The binder covers a patch of the Bacteroidota outer membrane protein assembly factor BamE where strand residues, neighboring loops and the edge of a helix present a mix of hydrophobic and charged side chains. Every structure here is modeled, so each effect on binding is a prediction and not a measurement.

The target sequence is MRFKLFLGLLGVLLLQACETAPKLDNFDSEAWKADRRACQGQREMLVASLYKQRERLKGLNQGQIQLLLGKPDKQRLYERNQKFYYYYLKQGDHCQEAPAEKKMEAEKMLQIRISAVDMAVELSFPKEYNK

The starting design, a 94-residue minibinder, is SYRYRRFYYYYRRGNRRELRRELRRLAREVLRRLHRRFDEETEKFLDDMLDDMLEVLDVMKDKINSPEEFDRVVDEQLDRFVRRYREFERYRRD

The predicted pose of the binder on its target:
């Protein structure tokens, strides 16, 4: 009796600990995340859908962004406890060299600014997506 | 809790100065309950963090359509604000 009640309480606690992000329409988040650094060409197939829905990412906390897009390919600190997440969108020289200290090409990457309260407040896509 | 209902009406009407004033008062009271006296560095920290909190509310305009949604977002921001304050105080003392 006591053992069964203990297991039931533990199971409920584990189920309630998950953080979730909104699901985007026609966006395969798992394919995006599996295509690390965009080196399999999958992110390039998905970026148009992400761009169309980019306003839906604003206000998500950094954990939710990572649930949706995975760990950023690069991070940089920014003033007053802010930071930038960077995601490669296309294959490139970064896929062929490891571990190369290469100049980061931010204008060719998706940039997400994370505020001091750990929420996404700005997304910047390369200009080729601003039609 | 609907304790921020007045702030939500300022938010929806675009009364940014009034909203900022009320959020500042709320955040300052939260810090006061941590039994600390305010100095110039703490006031600057508060104003910087308030600007960050307001920016989040601005970018969420289309997503916040009820007092309940507003309260949830503000509560999450205040929780993160308190965590940042504790880091700020610890670093300053060390």
């Amino acid at each position: 009796m006591r053992f069964k009640l203990f297991l039931g309480l533990l199971g409920v606690l584990l189920l309630q600990a998950c953080e979730t992000a909104p699901k985007l329409d026609n966006f395969d988040s798992e394919a995006w995340k599996a295509d690390r650094r965009a080196c399999q060409g999958q992110r390039e197939m998905l970026v148009a859908s992400l761009y169309k829905q980019r306003e839906r990412l604003k206000g998500l906390n950094q954990g939710q962004i990572q649930l949706l897009l995975g760990k950023p390919d690069k991070q940089r600190l920014y003033e007053r406890n802010q930071k930038f997440y960077y995601y490669y969108l296309k294959q490139g020289d970064h896929c062929q060299e490891a571990p190369a200290e290469k100049k980061m090409e931010a204008e060719k990457m998706l940039q997400i600014r994370i505020s001091a309260v750990d929420m996404a407040v700005e997304l910047s896509f390369p200009k080729e997506y601003n039609k | 809790s609907y304790r921020y209902r007045r702030f939500y009406y300022y938010y929806r009407r675009g009364n940014r100065r009034e909203l900022r004033r009320e959020l500042r008062r709320l955040a300052r009271e939260v810090l006061r309950r941590l039994h600390r006296r305010f100095d110039e560095e703490t006031e600057k920290f508060l104003d910087d963090m308030l600007d960050d909190m307001l920016e989040v509310l601005d970018v969420m305009k289309d997503k916040i359509n009820s007092p309940e949604e507003f309260d949830r977002v503000v509560d999450e921001q205040l929780d993160r604000f308190v965590r940042r304050y504790r880091e700020f105080e610890r670093y300053r003392r060390d």

The binder's third helix runs across target A116, M119, V121, K58 and G59, with salt bridges to target R80 and R113. Its fourth helix meets target N61 and the stretch from target A116 to M119. Residues belong to the binder unless marked as the target's. Each round makes replacements in the running best, initially the starting design, and is judged against it.

True or false: M49Q/R80Q/R84K makes the design a weaker binder of BamE. True, it is predicted to be far weaker, with no reliable docking position. Beforehand, M49 rests on target A116, while R80 and R84 both pair with the negative target D118. Glutamine is more polar than methionine and lacks arginine's charge, and lysine offers fewer hydrogen bonds than arginine, but these effects cannot be separated.

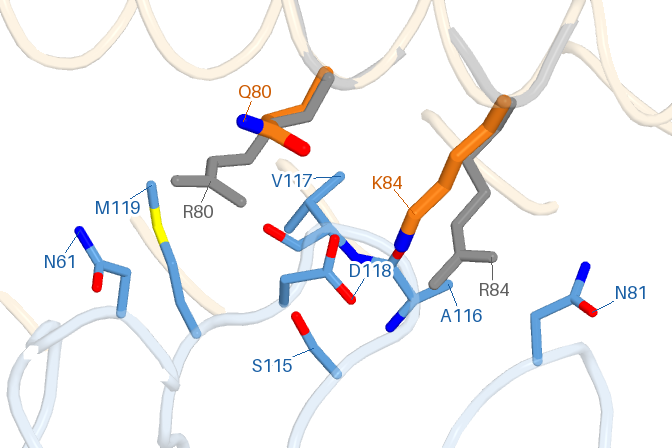
R80Q and R84K are laid onto the earlier pose near target A116, V117 and D118, with old side chains gray, new ones orange and target residues blue. Only one of the repeated predictions is pictured each time, with dashes for its possible hydrogen bonds; the discussion ignores those that don't recur across predictions.

Does M53K/V59A/R80K reduce the binder's affinity for the target? Yes, predicted affinity falls sharply, and the model cannot place the binder with confidence. M53 only grazes target V117, whereas V59 sits against target K58 and V121. Adding charge near a hydrophobic residue or shrinking a packing side chain could each cost something. Lysine keeps the charge at position 80, though its own effect is unknown.

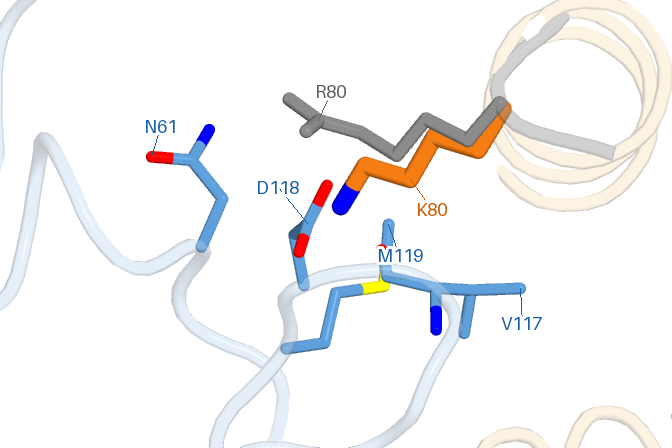
R80K is laid onto the earlier pose beside target V117, D118 and M119.

Does L31V/D52E/E76Q strengthen binding? No, modeled binding gets much weaker, and the pose becomes uncertain. In the running best, D52 forms a salt bridge with target R80 and touches target A116, and E76 hydrogen bonds to target N61 beside target M119. L31 has no lasting target contact. A longer acid, a lost charge or altered packing within the binder might be responsible.

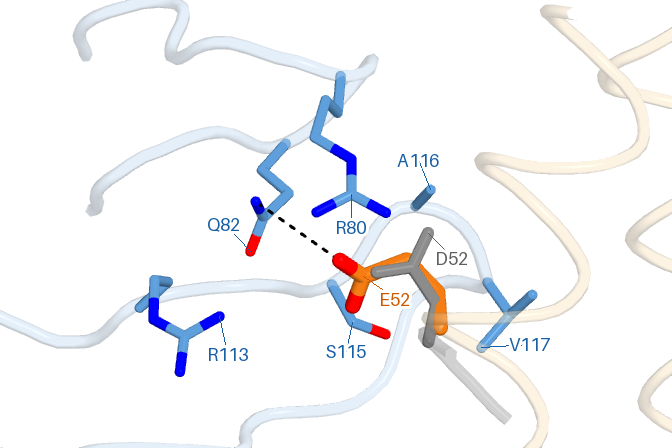
D52E is shown near target R80, R113 and A116.

Up, down or flat: how does R84N affect binding? Down, by a large predicted margin. Asparagine keeps the hydrogen bond to the backbone of target A116 but loses the salt bridge to target D118. The binder shifts, bringing Q77 onto target V117 and its own R80 onto target N61. These additions apparently fail to make up for a long, positive side chain reaching the aspartate.

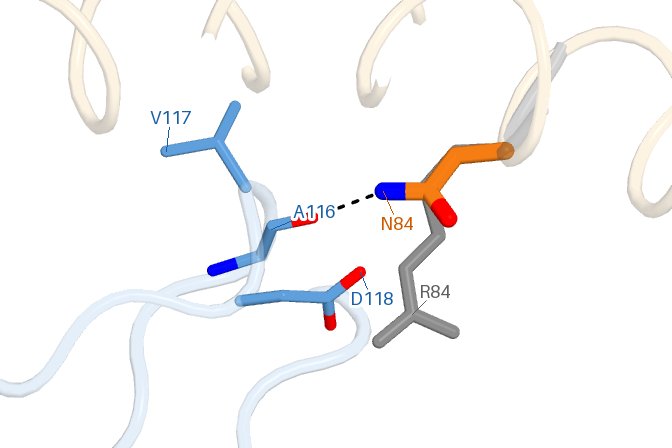
R84N appears with target A116, V117 and D118, the old binder laid onto the new pose.

True or false: S1D/K61E/R80I weakens binding. True, the prediction is far weaker binding with no dependable pose. S1 and K61 have no regular contact with the target, while R80 lies against target V117 and D118. Isoleucine cannot form arginine's salt bridge, but the other replacements also make the binder more negative, so position 80 cannot be singled out.

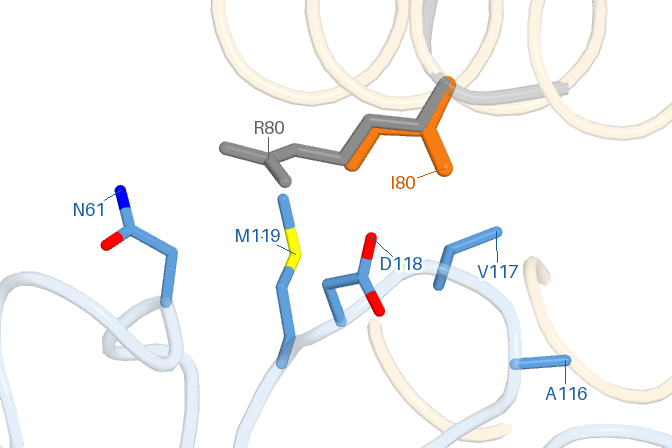
R80I is laid onto the earlier pose near target N61, V117 and D118.

Does N15D/V30I/D79R reduce affinity? No, predicted affinity increases, and this variant becomes the running best. None of the original residues holds a steady target contact. D15 still has none, but I30 now meets target L9 and R79 meets target L13, in a hydrophobic stretch near the target's N-terminus. The pose shifts, adding V56 against target V121 and a hydrogen bond from R84 to the backbone of target N81. Broader packing may explain the gain, which belongs to the replacements as a group.

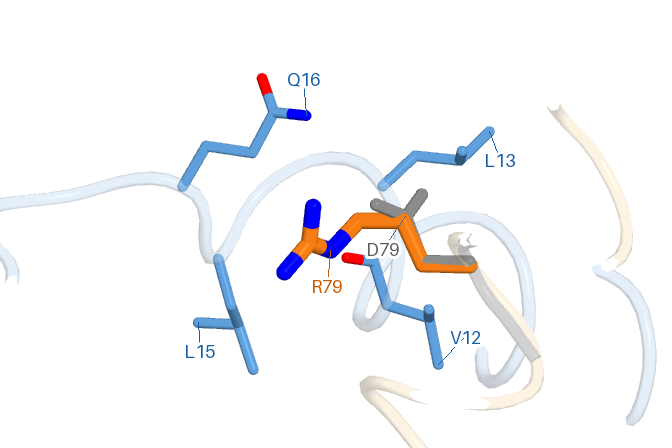
D79R appears near target V12, L13 and Q16, the old binder laid onto the new pose.

Does D75F strengthen binding? No, it is expected to weaken it. D75 lies against target V12 in the running best, and phenylalanine touches target L9 instead. An aromatic ring would seem well suited to that greasy stretch, so the contacts do not explain the loss.

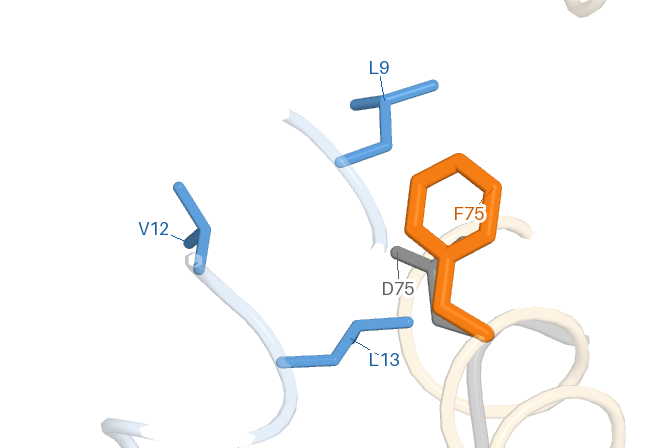
D75F is shown with target L9, V12 and L13.

Is binding up, down or flat with R79T? Flat, according to the prediction, and R79 stays. Threonine rests on target L13 just as arginine does, which suggests that this contact needs neither a long side chain nor a positive charge.

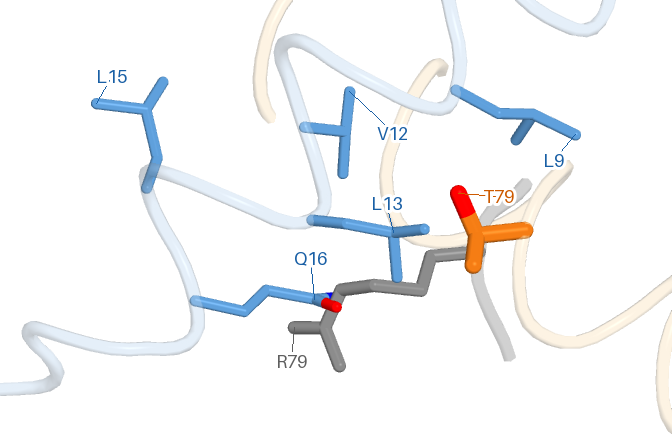
R79T is shown near target V12, L13 and Q16.

True or false: E29L/D52H/V56F makes a weaker binder. True, it is computed to be much weaker, and no convincing complex forms. The replacements remove the acids that pair with target R2 (E29) and target R80 (D52). They also put a large ring where V56 fits against target M119 and V121. Lost charge pairing and crowding are both plausible causes.

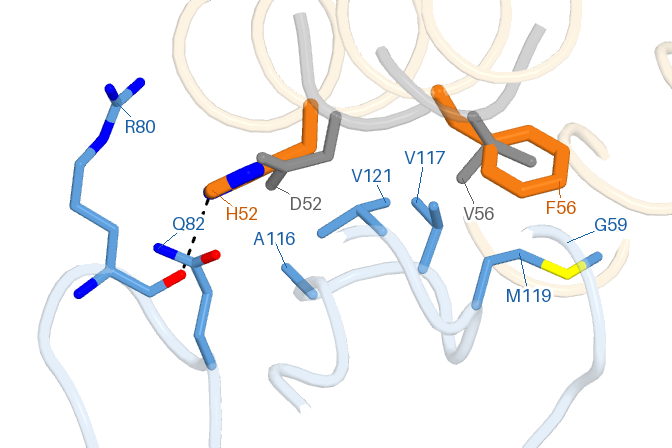
V56F and D52H are shown with target R80, A116, M119 and V121.

Does R32F/Q77R/R80Y reduce affinity? Yes, modeled affinity drops steeply, leaving the binder's placement in doubt. Removing R32 should ease its repulsion from target R2. However, Q77R brings bulk and charge to the contact with target M119, and R80Y sets a rigid ring by target V117 and D118. Either could outweigh that relief.

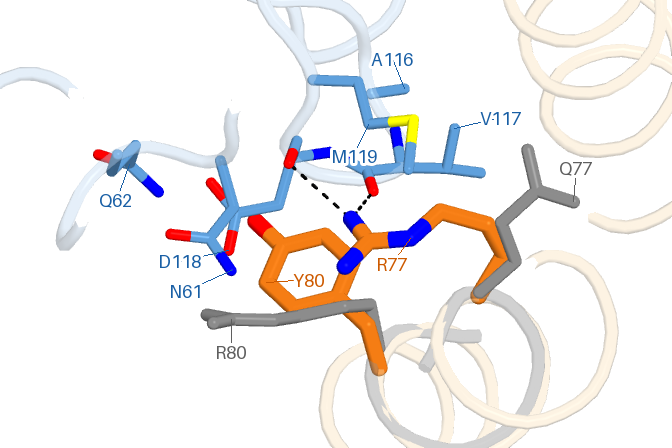
R80Y and Q77R are shown near target N61, V117, D118 and M119.

Does M53L strengthen binding? No, predicted binding is far weaker, with no trustworthy pose. M53 merely brushes target V117, too little contact to account for such a loss. Perhaps its flexible, unbranched chain supports the binder's own packing in a way leucine cannot, which would also fit the earlier variant containing M53K.

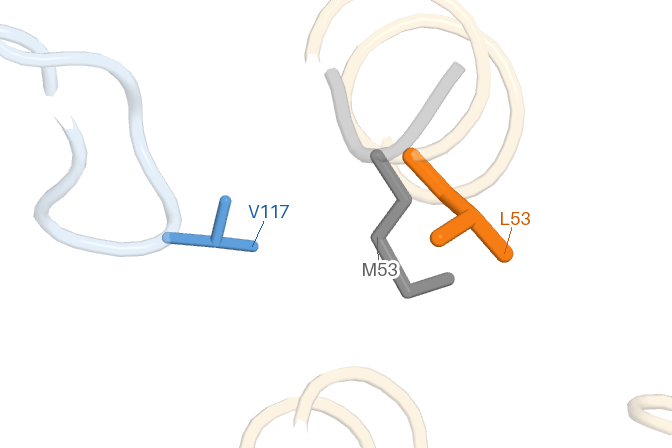
M53L is shown beside target V117.

Up, down or flat: what does R80V do to binding? Up, the model predicts, and the variant becomes the running best. Valine gives up the salt bridge to target D118 but stays against target V117. As the pose shifts, V73 reaches target M119 and Q77 reaches target V117, while R79 leaves target L13 and R84 loses its hydrogen bond to target N81. A compact side chain may let the fourth helix settle onto the hydrophobic patch. The Q, K, I and Y tried here are all larger, but each came with other replacements, so size is only a tentative explanation.

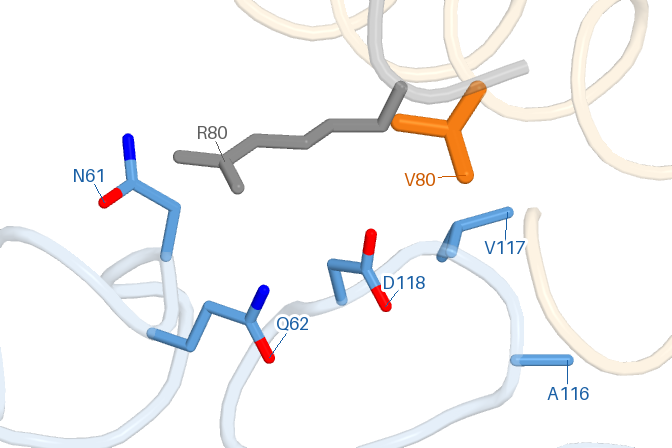
R80V is shown near target N61, V117 and D118.

True or false: K61R weakens binding. False, predicted binding barely shifts, and K61 is retained. Neither side chain engages the target steadily, and the positive charge is preserved.

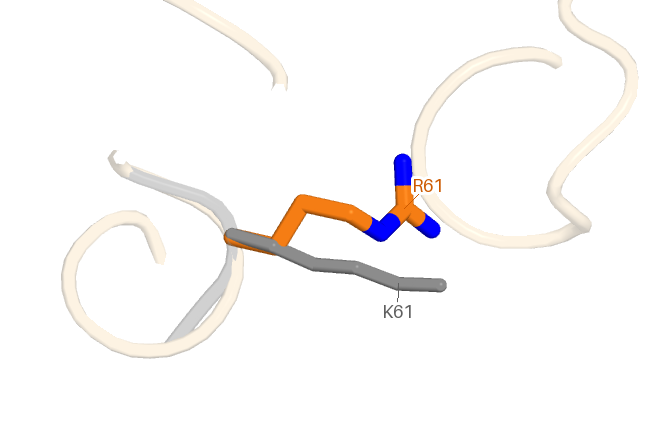
K61R is shown with no target residue close enough to draw.

Does R84H reduce affinity? Yes, affinity seems to decrease in the model. Histidine keeps the hydrogen bond to the backbone of target A116 but loses the salt bridge to target D118 and the packing against target N81. V80 now touches target D118, yet cannot supply a charge. Like asparagine, histidine is probably too short and too nearly neutral to stand in for arginine.

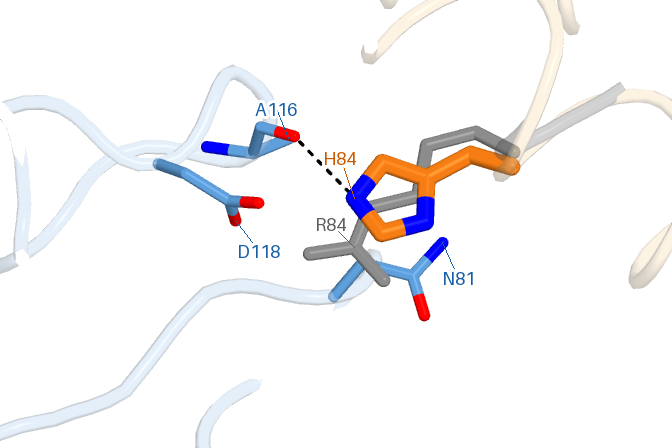
R84H is shown with target N81, A116 and D118.

Does Y4F strengthen binding? No, computed binding stays about the same, so Y4 remains. This loop position has no persistent target contact with either ring, and the hydroxyl seems to contribute little.

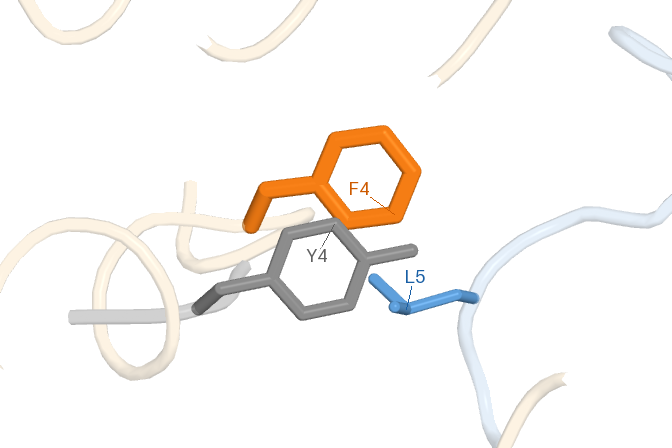
Y4F is shown near target L5.

Does D94Q send binding up or down, or leave it flat? The prediction is flat, and the replacement is not kept. The binder's C-terminal residue stays clear of the target in both forms. Elsewhere, K63 gains a hydrogen bond to the backbone of target R56, with no evident benefit.

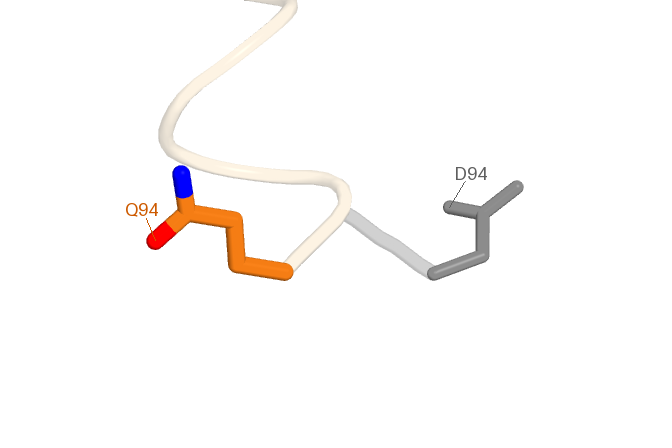
D94Q appears with the old binder laid onto the new pose and no target residue close enough to draw.

True or false: R3Y/I30F/D48K makes a weaker binder. True, modeled binding is far weaker and the docking is unresolved. Neither R3 nor I30 holds a target contact in the running best, but D48 lies against target R80. Lysine there would face a like charge, a plausible cause, although phenylalanine at position 30 could also disturb the binder's fold.

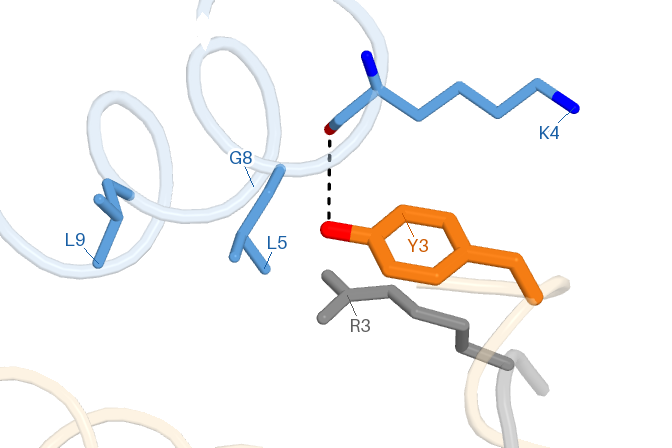
R3Y is shown near target K4, L5 and L9.

Does L34M/D52L/K63I reduce affinity? Yes, a large decrease is predicted, with no settled pose. L34 has no stable target contact. Leucine cannot reproduce the salt bridge from D52 to target R80, and isoleucine's side chain cannot donate K63's hydrogen bond to the backbone of target E55. Losing these polar links probably matters, though their shares are unknown.

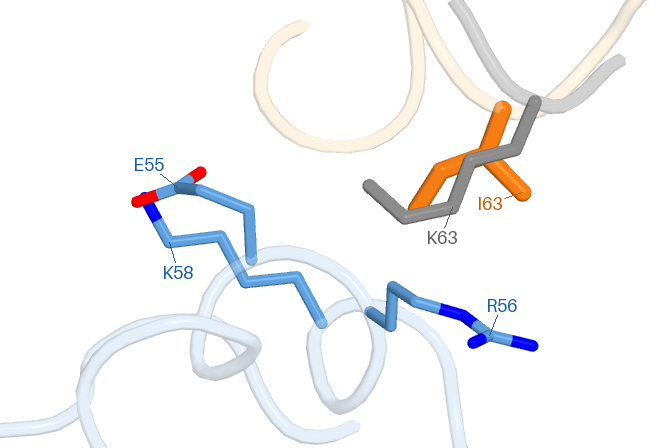
K63I is shown with target E55, R56 and K58.

The overall best carries N15D/V30I/D79R/R80V and is predicted to bind far better than the starting design, with a confidently modeled interface.

Its sequence is SYRYRRFYYYYRRGDRRELRRELRRLAREILRRLHRRFDEETEKFLDDMLDDMLEVLDVMKDKINSPEEFDRVVDEQLRVFVRRYREFERYRRD

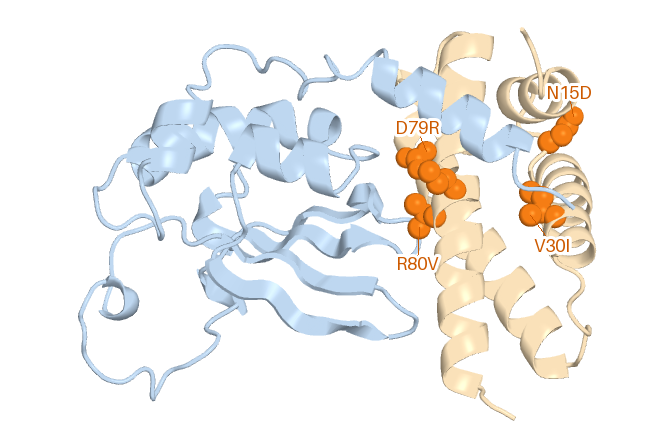
The whole final complex shows the target in pale blue, the binder in pale orange and side chains that differ from the start as orange spheres.

The predictions favor a hydrophobic center bordered by matched charges. M49, V56, V59, V73, Q77 and V80 cover target A116, V117, M119 and V121, and compact valine does better than arginine at position 80. Target D118 pairs with R83 and R84, and position 84 appears to need a long, positive side chain. The acids D48 and D52 face target R80, and E55 pairs with target R113. K63 donates a hydrogen bond to the backbone of target E55, while E76 hydrogen bonds to target N61. Most of these roles rest on modeled contacts and grouped replacements, so they are less certain than those at positions 80 and 84.

The predictions argue against shortening R84, exchanging M53 even for leucine, or placing phenylalanine at position 75. More tentatively, they disfavor altering D52, reversing the charge of D48, and adding bulk at positions 56 and 77. Positions 4, 61, 79 and 94 tolerate the single replacements tried, and contacts with the target's N-terminal stretch are absent from the final interface, so the best-supported place to build is the patch from target A116 to V121.